Q: The target is the Tlp homolog from Eubacteriales, or possibly one domain of it: MDINMKQTKNPDNRVAEEERVKTKINKTMHNAEVANEILEKTNDDLLKKRLIEKNSRRQDAVRKMKEEIDEDKT

The starting nanobody is: QVQLQESGGGLVQPGGSLRLSCAASGSLEDFDIVGWYRQAPGKQREPVAISKDFESPDYAEPVKGRFTISRDNAQNKVYLQMNSLKPEDTAVYYCWLGNVFAGISSWGQGTQVTVSS

The two are predicted to dock like this:
């Protein structure tokens, strides 16, 4: 049995954290899809601006989360 | 505007296989949805395979188990592997990319797939 002696916690914590990040990415993408559906149907310019800005922040967050997953695999 | 060009179509016998490629003029990493649609003569364009990050691809019922979508971000290409082809798969196949955050998308120009004996 090859136990990684440098790990101070259960190895499942790393796998569980990666799955949590992937789930958050998928939720963020889903929320952006919902915002786009609202954008297509609304005539409220202030709401449109807020949804566009929110989606821009969602995109940045997803890019950072993807980078964290890739770094952990090296 | 990213430009898309499909290739790999052609004439194939029933039961055969084809691999479609879609080359993008820019980075695929700017797009979080990739997909393939098809349009048979006299029919509306319909989705065939849609892939979003970190989700299993979604396939139209007639192609489940026979078609596989994939992407290669390093080469800026999207693929559709089509196995066990049937005459009803005859159509023009279009590549499609979407950025769900910016609400933008781009269509390819299409490649003809003909399945006939």
């Amino acid at each position: 049995m090859d136990i990684n002696m440098k790990q101070t916690k259960n190895p499942d914590n790393r796998v569980a954290e990666e799955e949590r990040v992937k789930t958050k990415i998928n939720k963020t993408m889903h929320n952006a899809e919902v915002a786009n559906e609202i954008l297509e149907k609304t005539n409220d310019d202030l709401l449109k601006k807020r949804l566009i800005e929110k989606n821009s922040r969602r995109q940045d967050a997803v890019r950072k989360m993807k980078e964290e997953i890739d770094e952990d695999k090296t | 505007q990213v430009q898309l060009q499909e290739s790999g179509g052609g004439l194939v016998q029933p039961g055969g296989s084809l691999r479609l490629s879609c080359a993008a003029s820019g980075s695929l990493e700017d797009f979080d949805i990739v997909g393939w649609y098809r349009q048979a003569p006299g029919k509306q364009r319909e989705p065939v395979a849609i892939s979003k990050d970190f989700e299993s691809p979604d396939y139209a019922e007639p192609v489940k188990g026979r078609f596989t979508i994939s992407r290669d971000n390093a080469q800026n290409k999207v693929y559709l592997q089509m196995n066990s082809l049937k005459p009803e798969d005859t159509a023009v196949y279009y590549c499609w990319l979407g950025n769900v955050f910016a609400g933008i998308s781009s269509w390819g120009q299409g490649t003809q797939v003909t399945v006939s004996s």

A: All structures and binding changes here come from a model's predictions of each variant's interface, not from measurement.

Q: The first swap is E55Q in the binder's CDR2, numbering straight along each chain. The starting design has no reliable pose, so E55 has no assignable contacts. Would you predict a stronger or weaker binder?

A: Stronger, and it becomes the incumbent. Q55 rests against target N26. A neutral amide may suit that polar neighbor better than a charge does.

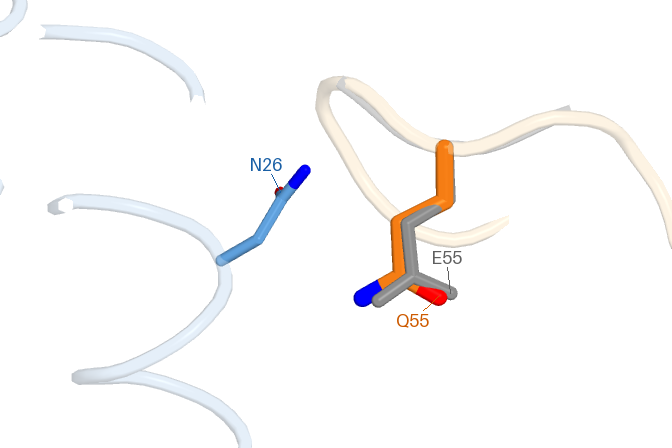
Binder swap E55Q near target N26, with the old side chain gray, the new one orange and target residues blue. Dashes in these pictures mark polar contacts in a single prediction; the text goes by what most predictions agree on, which may be fewer bonds.

Q: Binder F101, in CDR3, lies against target T28, M29, A32, R58, Q59 and V62. Predicted verdict on F101S?

A: Strongly detrimental, so F101 stays. The model can no longer place the binder reliably. Serine is probably too small to cover this patch of helical surface.

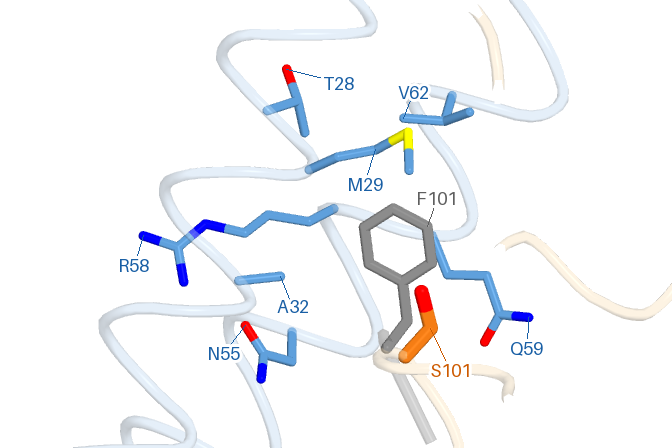
Binder swap F101S, overlaid on the earlier pose, with target T28, M29, A32, N55, R58, Q59 and V62.

Q: Its CDR3 neighbor A102 makes no consistent contact. Is the A102V variant modelled as tighter or looser than the incumbent?

A: Neither, and alanine stays. Valine only grazes target Q59, apparently adding little useful surface.

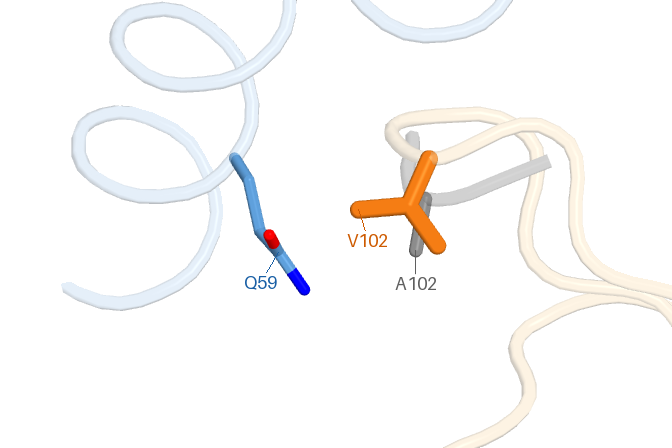
Binder swap A102V beside target Q59.

Q: Back at binder F101, on the patch around target M29 and V62, do you estimate that F101Y strengthens, weakens or preserves binding?

A: Strengthens it greatly, by this estimate, giving a new incumbent. Tyrosine covers the same target residues, so the contacts don't explain the gain. Its hydroxyl may suit the patch's polar rim while the ring preserves the packing.

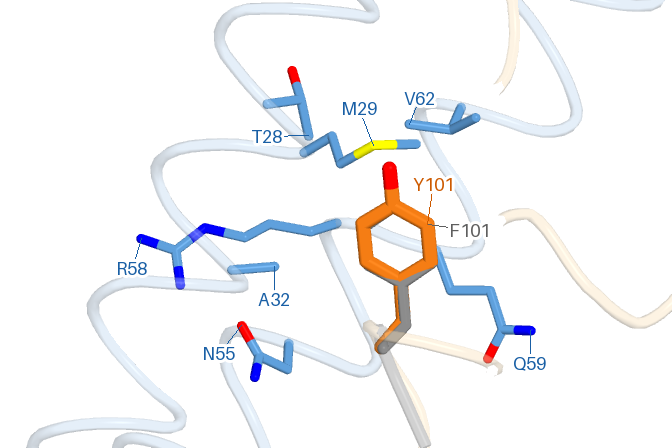
Binder swap F101Y among target T28, M29, A32, N55, R58, Q59 and V62.

Q: With Y101 present, binder A102 brushes target Q59. How is A102V expected to bind now?

A: Much more weakly, so it is dropped. V102 skims target N36. Binder Y101 gains a backbone hydrogen bond to target N55 but leaves T28, while binder K52 and V100 lose target M29 and A32, respectively. The branched side chain may shift the loop. A swap that is harmless in one background can be costly in another.

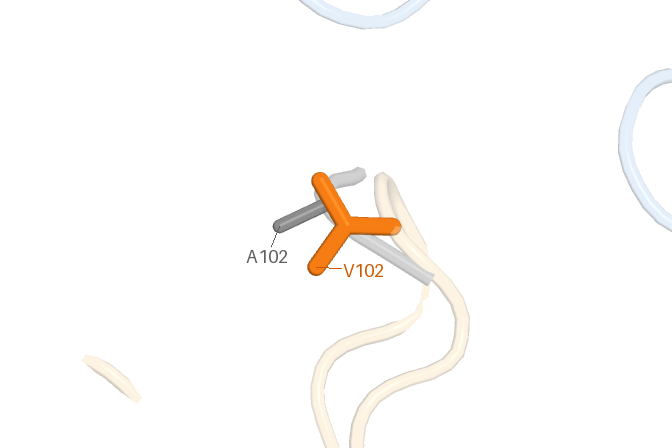
Binder swap A102V, with no target residue close enough to be drawn.

Q: Binder D32, in CDR1, sits against target M29, and D53, in CDR2, forms a salt bridge with target K66. Briefly: D32Y plus D53N and predicted binding?

A: The pair impairs it badly and is discarded. No dependable pose remains. Lost charge pairing or added bulk could be responsible, but the effects can't be separated.

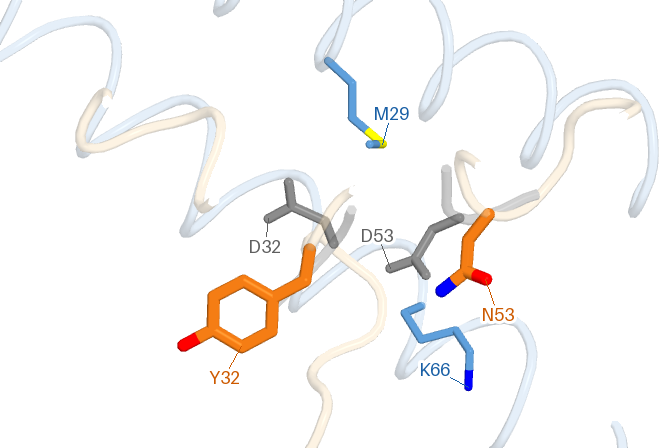
Binder swaps D32Y and D53N with target M29 and K66.

Q: Binder D32 touches target M29, and Y101 spans the patch from target T28 to V62. Would D32S with Y101M give a stronger or weaker predicted binder?

A: Far weaker, and the incumbent stands. The pose becomes uncertain. Flexible methionine may be a poor substitute for a flat ring, though D32S could also contribute.

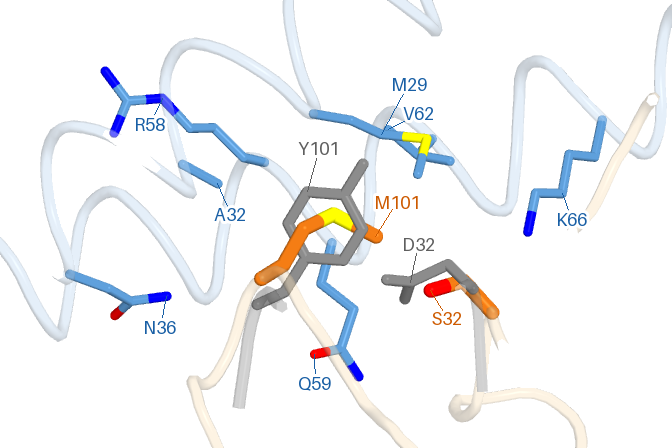
Binder swaps D32S and Y101M with target M29, A32, N36, R58, Q59, V62 and K66.

Q: What is the modelled verdict on D53A alone, at the binder's salt bridge to target K66?

A: Very detrimental, so aspartate stays. Alanine only brushes target N26, M29 and K66, and binder Y101 slips off target T28 and M29. A methyl group seemingly offers nothing to replace the bridge.

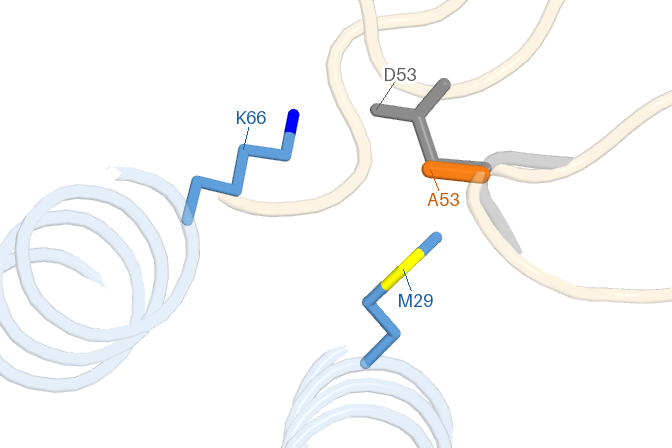
Binder swap D53A near target M29 and K66.

Q: And D53L, at that same bridge to target K66: tighter or looser, by prediction?

A: Neither, and the incumbent is kept. Leucine packs against K66, plausibly using lysine's hydrocarbon stem. Binder E29 gains a backbone hydrogen bond to K66, D30 a salt bridge to target R63, and I33 contact with target M29. Meanwhile binder F54 leaves K66, and Y101 leaves target T28. New contacts can apparently compensate for the bridge.

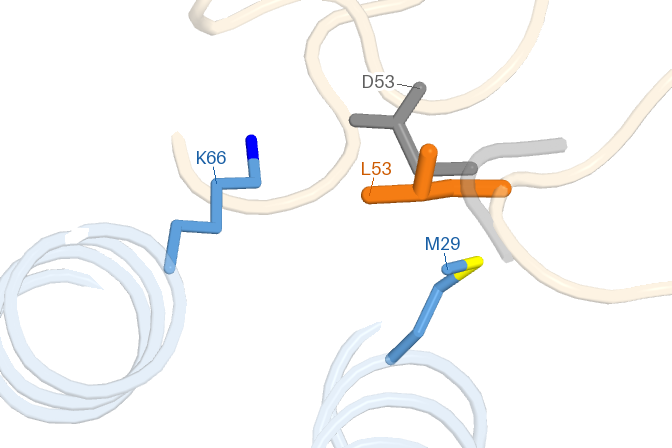
Binder swap D53L near target M29 and K66.

Q: Binder N99, in CDR3, just grazes target Q59. What is your best estimate for N99T?

A: It sharply weakens predicted binding and is not kept. No reliable pose emerges. Such a faint contact hardly explains the loss, though threonine's branching next to the backbone might disturb the loop.

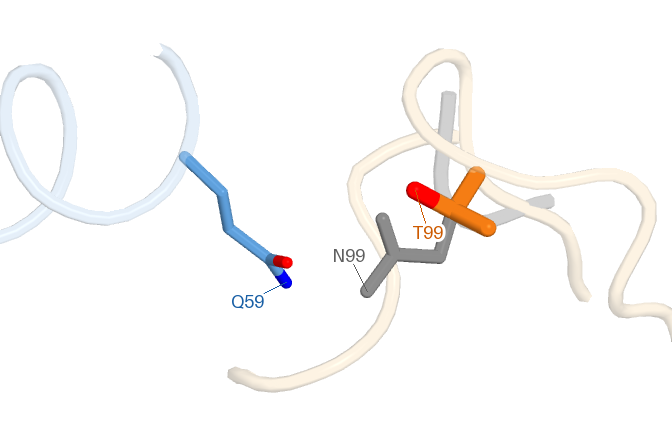
Binder swap N99T near target Q59.

Q: Binder G98, also in CDR3, has no lasting contact with the target. How does the G98R variant bind in the model?

A: More tightly, and it takes over as incumbent. Arginine lies against target E33 and forms a salt bridge with it, while binder K52 loses its own bridge there. Binder V100 also gains target M29. The long, positive side chain seems well suited to reaching this acid.

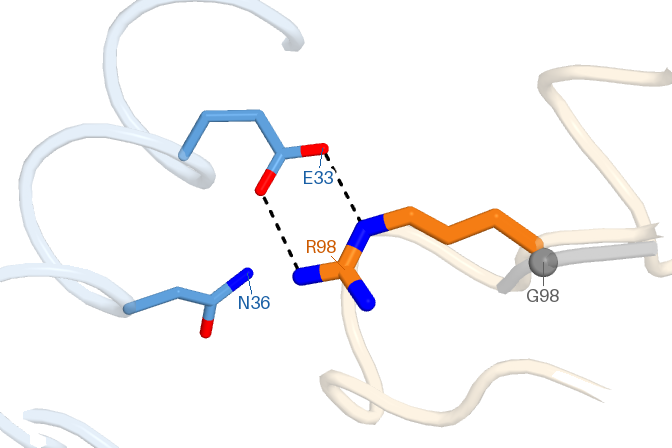
Binder swap G98R with target E33 and N36.

Q: In this incumbent, binder D32 forms a salt bridge with target K66, and R98 with target E33. Briefly: D32I plus R98K and expected binding?

A: They impair it severely, and neither is kept. I32 rests on target M29, but K98 finds no steady partner. Binder K52 regains target E33, while D30 and the Y101 backbone hydrogen-bond to target Q59 and N55, respectively. Binder V100 and Y101 lose target M29, and Y101 also loses T28. Keeping a positive charge doesn't preserve arginine's contact here, but either swap could drive the decline.

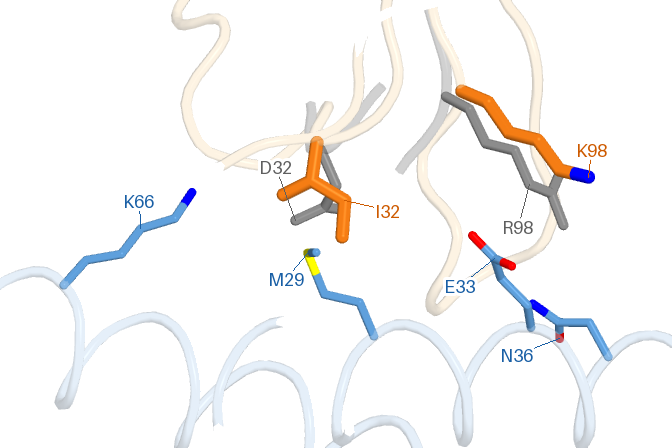
Binder swaps D32I and R98K with target M29, E33, N36 and K66.

Q: Binder D53 pairs with target K66, and Y101 covers the patch around target M29. Would D53E with Y101S be predicted stronger or weaker?

A: Much weaker, leaving the incumbent in place. The model settles on no pose. Serine at 101 was already damaging alone, so this round says little about glutamate at 53.

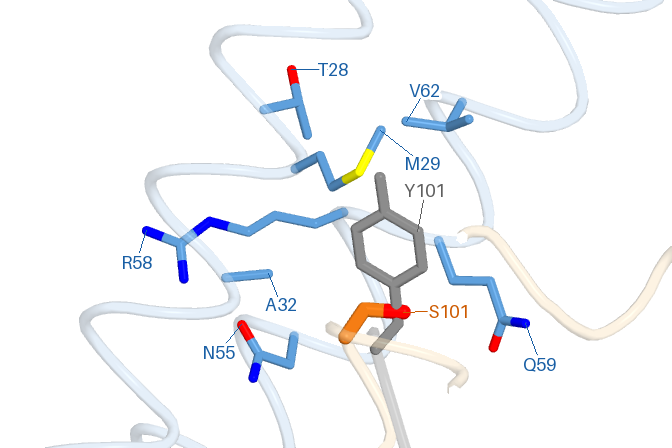
Binder swap Y101S, overlaid on the earlier pose, with target T28, M29, A32, N55, R58, Q59 and V62.

Q: Binder F54, in CDR2, nestles against target K22, I25, K66 and I69. Computed verdict on F54G?

A: Neutral, so F54 remains. Glycine barely reaches target K22 and N26. Binder Q55 gains a hydrogen bond to N26, and I33 and D53 pack against target M29 and K66, respectively. Binder V100 loses target A32, and Y101 loses T28. Neighbors may make up for the missing ring, so many contacts need not make a residue essential.

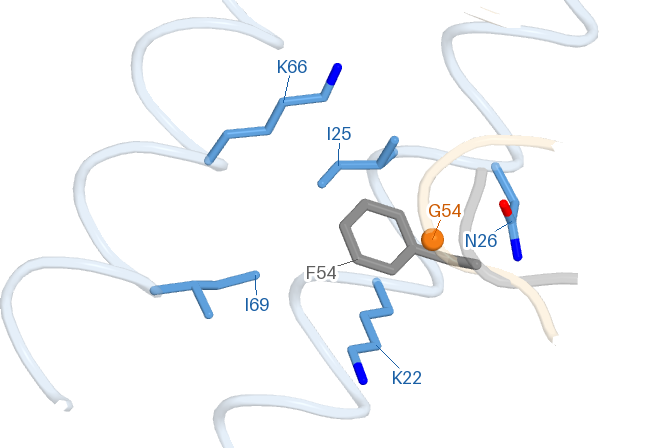
Binder swap F54G with target K22, I25, N26, K66 and I69.

Q: Binder R98 holds its salt bridge to target E33. Is R98Y a tighter or looser binder in the prediction?

A: Far looser, and arginine stays. The pose is no longer dependable. Tyrosine cannot form the bridge, and since glycine allowed a pose, the rigid ring probably fits poorly too.

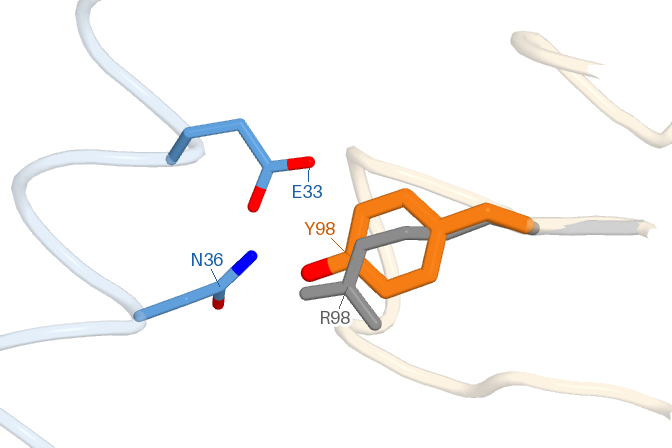
Binder swap R98Y, overlaid on the earlier pose, with target E33 and N36.

Q: Binder D32 pairs with target K66, and N99 brushes target Q59. Do you estimate that D32E with N99M strengthens, weakens or preserves binding?

A: Strengthens it, by this estimate, and both are carried forward. E32 rests on target M29 in place of the bridge, and M99 has no consistent contact. Binder V100 loses target A32, and Y101 loses T28 and V62. The contacts don't explain the gain, and neither swap can be credited alone.

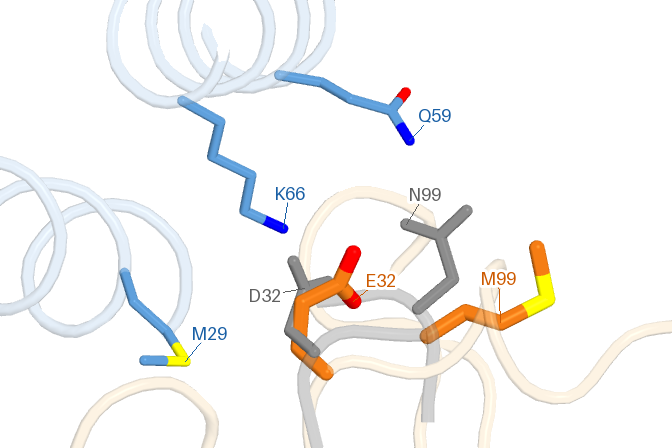
Binder swaps D32E and N99M with target M29, Q59 and K66.

Q: Which design is best overall?

A: That incumbent, carrying D32E, E55Q, G98R, N99M and F101Y. It has a confidently modelled interface and is predicted to bind far better than the start.

Its sequence is: QVQLQESGGGLVQPGGSLRLSCAASGSLEDFEIVGWYRQAPGKQREPVAISKDFQSPDYAEPVKGRFTISRDNAQNKVYLQMNSLKPEDTAVYYCWLRMVYAGISSWGQGTQVTVSS

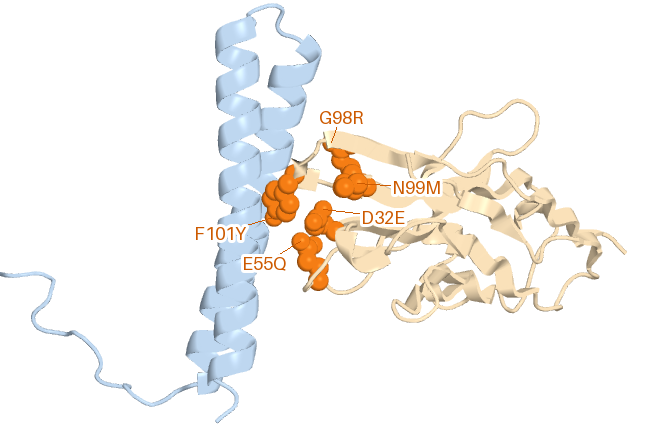
The whole final complex, target pale blue and binder pale orange, with side chains that differ from the start as orange spheres.

Q: What does this target want from a binder?

A: The predictions favor an aromatic ring at binder 101, preferably tyrosine, against target M29, A32, R58 and Q59. They favor arginine at binder 98 for target E33, with V100 alongside, touching target M29 and E33 and hydrogen-bonding through its backbone to N36.

In CDR2, they favor glutamine at 55 against target N26, and a side chain at 53 that engages target K66, through aspartate's charge or leucine's packing. Binder F54 covers target K22, I25 and K66 but appears replaceable. Binder E32, on target M29, and M99 are supported only as a pair.

The swaps to avoid, by these predictions, are serine at binder 101, alanine at 53, tyrosine at 98, threonine at 99, and valine at 102 once Y101 is present.